The starting design is a 70-residue minibinder with two helices and a pair of strands between them, and it has no confident pose on its target, an SgrR family transcriptional regulator from Vibrio vulnificus. Nothing here was tested at the bench: every structure and every effect on binding comes from a model.

Target sequence: MSEINLRRFHQLLSRYELYTCHSVNIDDLEKTLSTSRRNTSIVMKNLSESGWIEWQPSVGRSRASQLKVVSSFDEALCDVIAEELKHGRFALITRLLEVYGQATIRALTQATERQNQANEENNQLLVTQYPWVDTLDPLCTMRLAELQVIKSVYDTLFKQDEYGELKPSLAHAWHIEGKNCTYG

Starting design: SSARERREAIRRRLIELIREAWRRRGKEALGVEVEVLPGGFILIPNVRIPDGVTMAEAREIVEEAKRELQ

Each design is built on, and compared with, the best one so far, called the parent. Residues numbered up to 70 are the binder's, and all higher numbers are the target's.

Q: P45 sits in the binder's second strand, with no reliable contacts to describe. Is the P45I design predicted to bind more strongly?

A: Yes, far more strongly, and it becomes the parent. I45 makes a backbone hydrogen bond with V127, in a target strand. Proline has no backbone NH to donate, so replacing it with strand-friendly isoleucine probably lets the two strands pair.

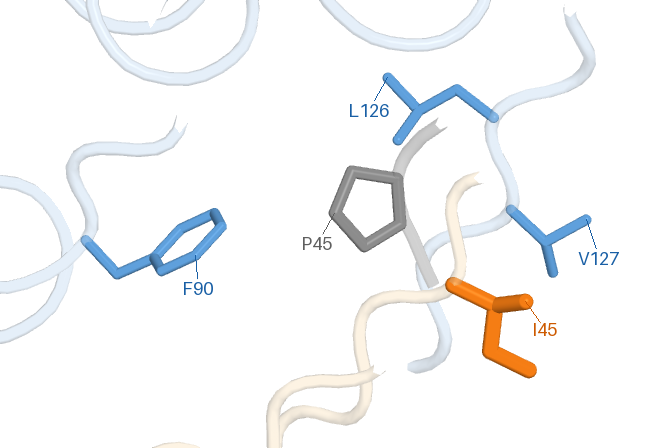
P45I near target F90, L126 and V127, with the old side chain gray, the new one orange and target residues blue. Only one of the repeated predictions is pictured each time, with dashes for its possible hydrogen bonds; the discussion ignores those that don't recur across predictions.

Q: In the binder's loops, G40 grazes target L97 and Y130, while I49 bonds backbone to backbone with N123 and rests against N123, Q124 and L125. Do G40P and I49M improve the modelled interface?

A: Yes, predicted binding improves, and both carry forward. P40 settles against L97, and M49 keeps its predecessor's contacts except L125. Binder M55, A58 and Q70 gain contacts, while F41 leaves target P131. Proline may steady its loop, but the credit cannot be divided.

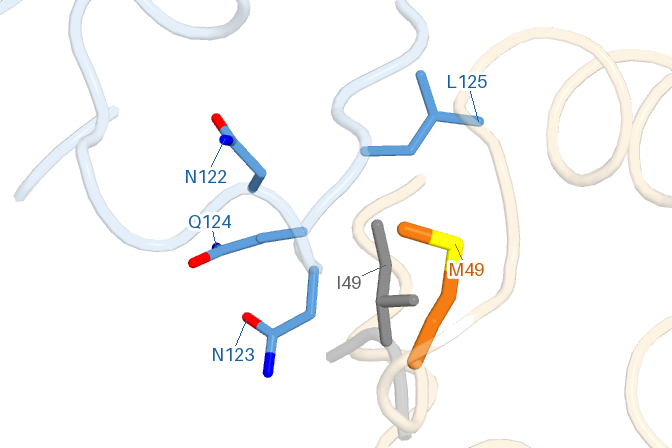
I49M beside target N122, N123, Q124 and L125.

Q: L43, in the second strand, pairs with target Q129's backbone and touches W132. K66, in the second helix, lies against Q129 and hydrogen-bonds to it. Can L43Y with K66V out-bind the parent in the model?

A: Yes, it can, making this the new parent. Y43 keeps the backbone bond and lies against Q129 and P131, while V66 touches Q129 without a hydrogen bond. The pose shifts: binder P40 and F41 engage W132, M49 reaches L125, and R6 and I10 lose their hold near D134. Tyrosine's broad ring may suit P131, though neither substitution is tested alone.

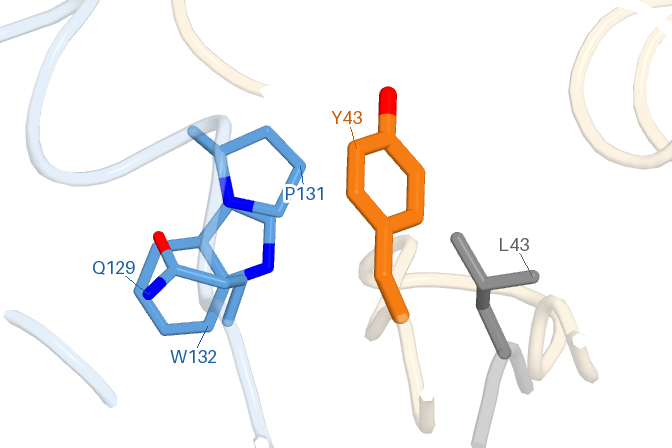
L43Y with target Q129, P131 and W132.

Q: R19, in the first helix, has no lasting target contact. M55, in the second, nestles against target N116, Q124 and L125. How does R19Y with M55F compare in predicted affinity?

A: It falls short of the parent. Y19 finds no steady partner either, while F55 keeps methionine's contacts and adds E120. The pose shifts, and binder R59 loses L125. Position 55 is the likelier cause, since it is at the interface, but this pair cannot settle that.

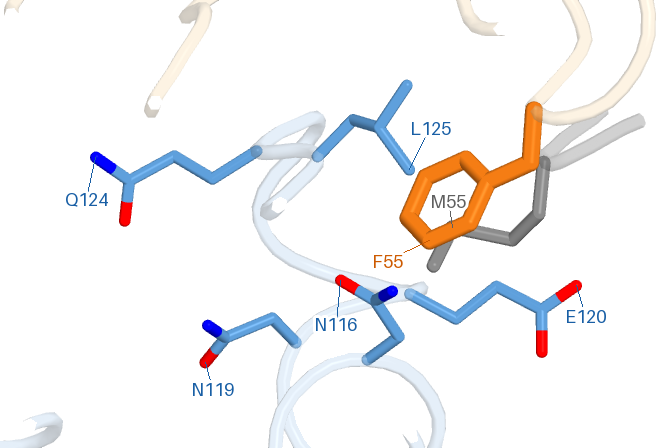
M55F among target N116, N119, E120, Q124 and L125.

Q: Is M55F alone, replacing the methionine against N116, Q124 and L125, expected to keep, gain or lose binding?

A: It is likely to lose binding, even without R19Y. F55 again adds E120 to the existing contacts. A large, wholly nonpolar ring may be a poor match for these mostly polar neighbors, however much it touches.

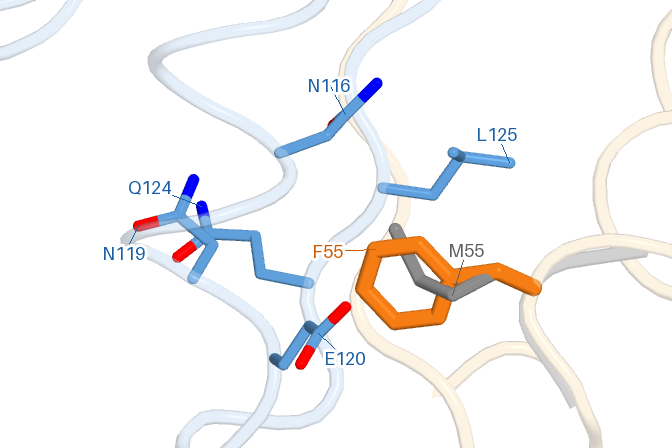
M55F with target N116, N119, E120, Q124 and L125, the old binder laid onto the new pose.

Q: I42, in the second strand, fits against a hydrophobic patch of target L97, L108 and Y130. Is I42L a predicted upgrade?

A: No, a steep downgrade. L42 retains L108 and Y130 but misses L97, the pose shifts, and binder P40 and F41 let go of W132. Leucine is the same size but branches farther from the backbone, so the patch seems to select for shape as well as greasiness.

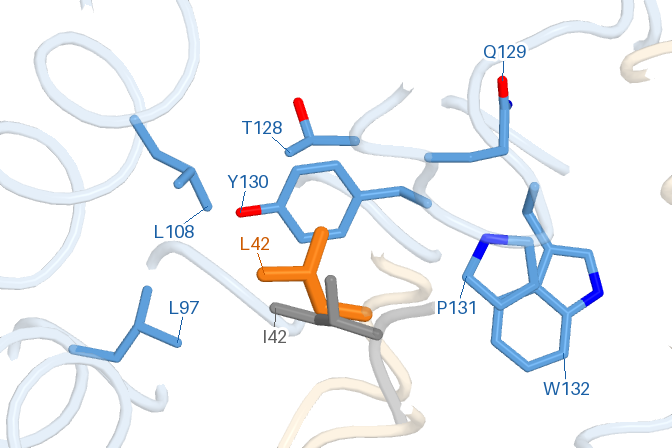
I42L amid target L97, L108 and T128 through W132.

Q: Is I42Q, at the same spot against L97, L108 and Y130, predicted to bind more strongly?

A: No, it appears to bind far more weakly, and no confident pose remains. Glutamine lacks isoleucine's branching and would probably bury a polar amide among hydrophobic side chains.

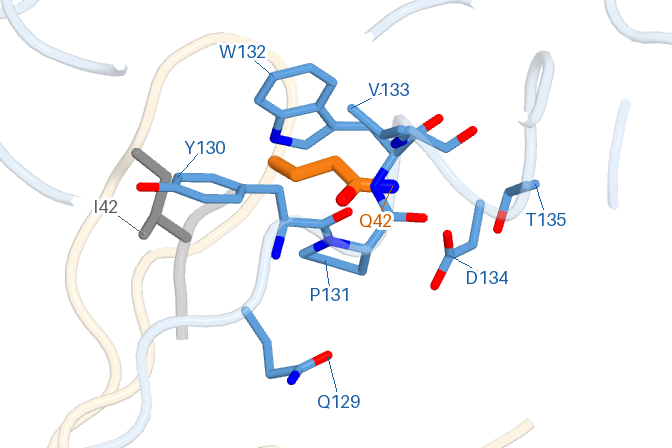
I42Q near target Q129 through T135, the variant laid onto the parent's pose.

Q: F41, in the loop before that strand, has a backbone hydrogen bond to target W132. Does F41Y improve the computed fit?

A: No, predicted binding is essentially unchanged, so the parent stays. Y41 makes the same bond. An added hydroxyl plausibly matters little when the contact runs through the backbone.

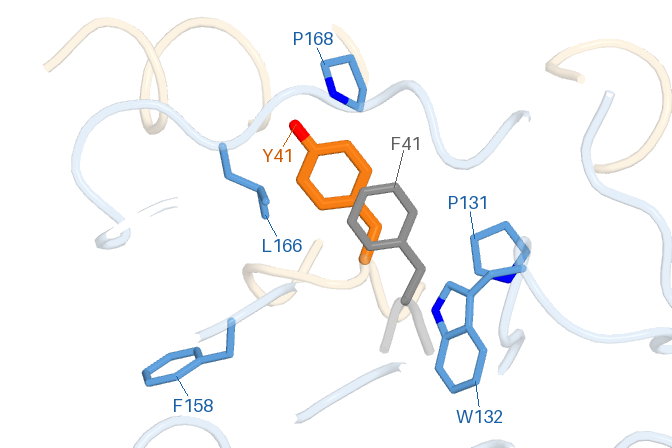
F41Y with target P131, W132, F158, L166 and P168.

Q: N46, in the second strand, only brushes target Q124, L125 and L126, while M55 lies against N116, Q124 and L125. Can N46H with M55F beat the parent's predicted binding?

A: No, it falls short. H46 touches Q124 and hydrogen-bonds to it, F55 adds E120, and binder I44 reaches L108, but P40 and F41 lose W132. M55F is unfavorable alone, so it probably accounts for the decline, which histidine does not rescue.

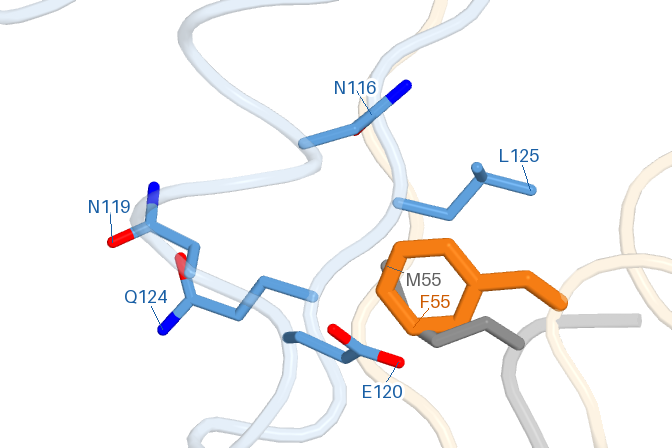
M55F near target N116, N119, E120, Q124 and L125.

Q: M49 bonds to target N123's backbone and touches N123, Q124 and L125. How does predicted affinity compare when M49L joins N46H, at the lightly engaged strand position?

A: It matches the parent closely, and neither substitution is kept. H46 again bonds to Q124, but L49 and binder R48 both lose contact with that residue. L49 preserves the backbone bond. The changes may cancel, or each may matter little.

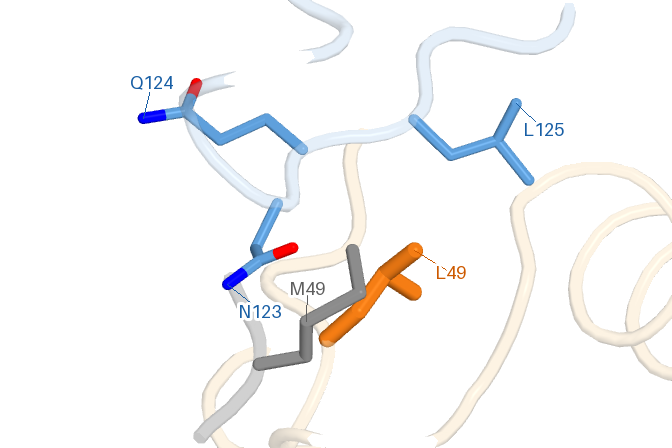
M49L beside target N123, Q124 and L125.

Q: I45 pairs with target V127's backbone. R59, in the second helix, forms a salt bridge with E113 and leans on L125. Is I45L with R59K expected to keep, gain or lose binding?

A: It is likely to lose a great deal. L45 keeps the backbone bond and even adds contact with V127 and Q129, but K59 loses the salt bridge and scarcely reaches L125. Lysine's shorter reach could be responsible, as could leucine's weaker preference for strands.

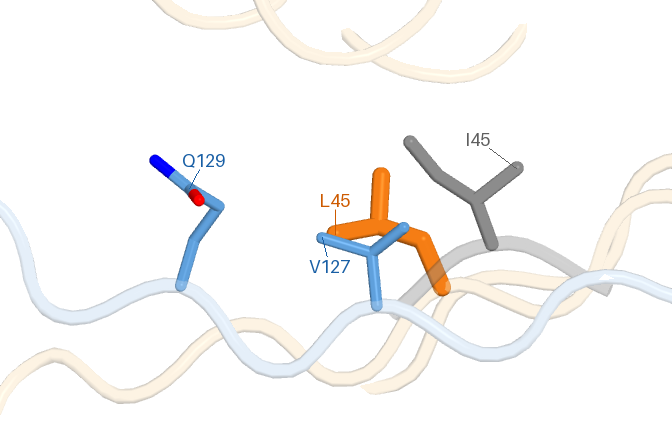
I45L with target V127 and Q129.

Q: V47, in the second strand, pairs with target L125's backbone, and the terminal Q70 rests on P131. Is V47R with Q70F an upgrade in the model?

A: No, a major downgrade, with a different pose. R47 loses the pairing and only skims N123 and Q124, while F70 just grazes L136. A long, charged residue may disrupt the strand, although Q70F could contribute too.

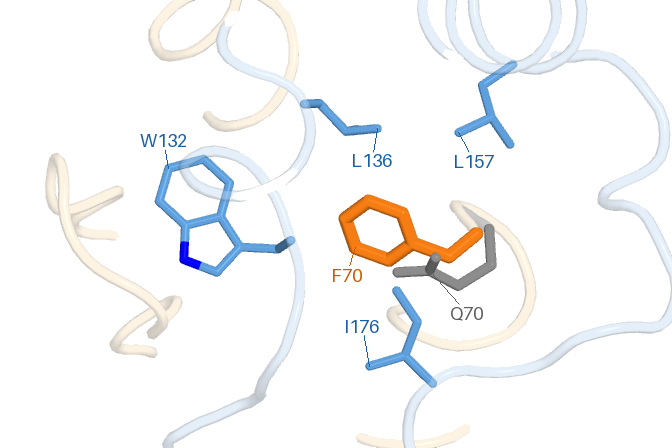
Q70F near target W132, L136, L157 and I176, the old binder laid onto the new pose.

Q: The loop residue P40 now sits against target W132 and K151. Is P40S predicted to bind more strongly?

A: No, it appears comparable, and proline stays. S40 makes only glancing contact with L97 and P131, binder F41 loses its bond to W132, and Y43 leaves P131. The contacts do not explain the tie, which suggests these particular ones are dispensable.

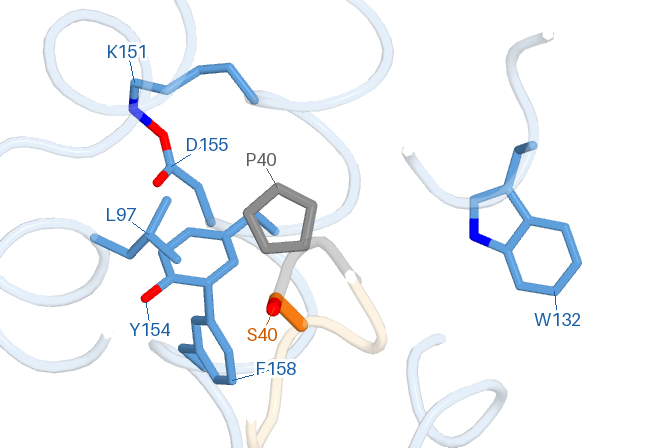
P40S with target L97, W132, K151, Y154, D155 and F158.

Q: Does M55H improve on methionine's modelled fit against target N116, Q124 and L125?

A: No, predicted binding is about the same, and methionine stays. H55 gives up N116, touches E120 and L125, and hydrogen-bonds to Q124's backbone. A smaller ring that can bond to its polar surroundings may explain why histidine is tolerated where phenylalanine is not.

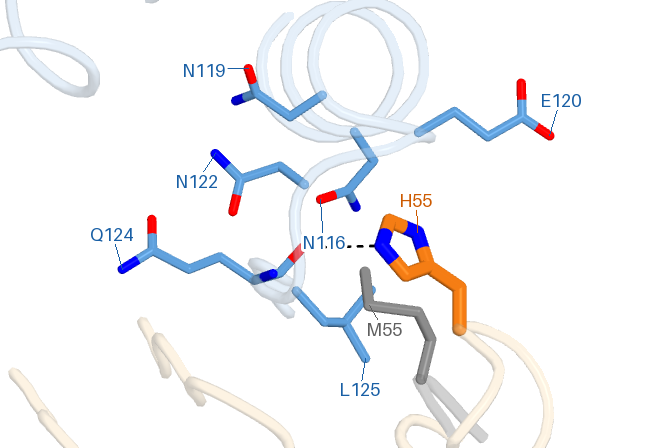
M55H among target N116, N119, E120, N122, Q124 and L125.

Q: P40G restores the original glycine in place of the proline against W132 and K151. Can it out-bind the parent in the model?

A: No, it falls short. G40 has no stable target contact, and binder M55 loses Q124, although F41 now lies against W132. Since serine is tolerated with little contact, the cost may come from glycine's extra flexibility.

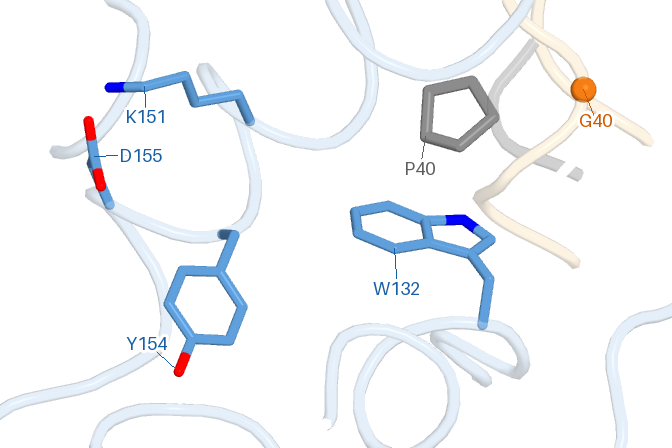
P40G near target W132, K151, Y154 and D155.

The best design overall carries G40P, L43Y, P45I, I49M and K66V. It has a confident modelled interface and is predicted to bind far better than the start.

Final design: SSARERREAIRRRLIELIREAWRRRGKEALGVEVEVLPGPFIYIINVRMPDGVTMAEAREIVEEAVRELQ

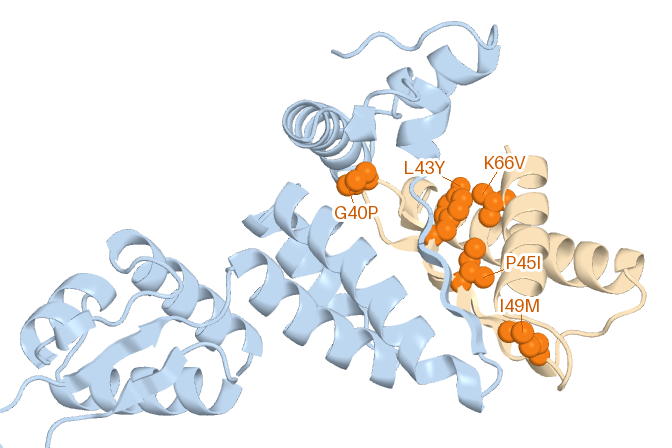
The final complex, with the target pale blue, the binder pale orange and side chains that differ from the start as orange spheres.

Above all, the predictions favor a binder strand that pairs along the target's exposed one: binder 43 with Q129, 45 with V127 and 47 with L125, continuing into the loop with 49 and N123. Keep proline out of position 45. Isoleucine there and valine at 47 are the safer choices, though their replacements were only tried alongside other substitutions.

The clearest side-chain preference is isoleucine at 42, against target L97, L108 and Y130, where both leucine and glutamine are heavily penalized. Binder I44 extends the hydrophobic contact to L85 and F90. Tyrosine at 43 and valine at 66, favored as a pair, cover Q129, with the tyrosine also reaching P131.

Around the strand, the predictions favor methionine or histidine over phenylalanine at 55, and proline or serine over glycine at 40, while 41 accepts phenylalanine or tyrosine. Arginine at 59 looks worth keeping for its salt bridge to target E113. Avoid chasing extra contacts for their own sake, since several designs here add them with no gain in predicted binding.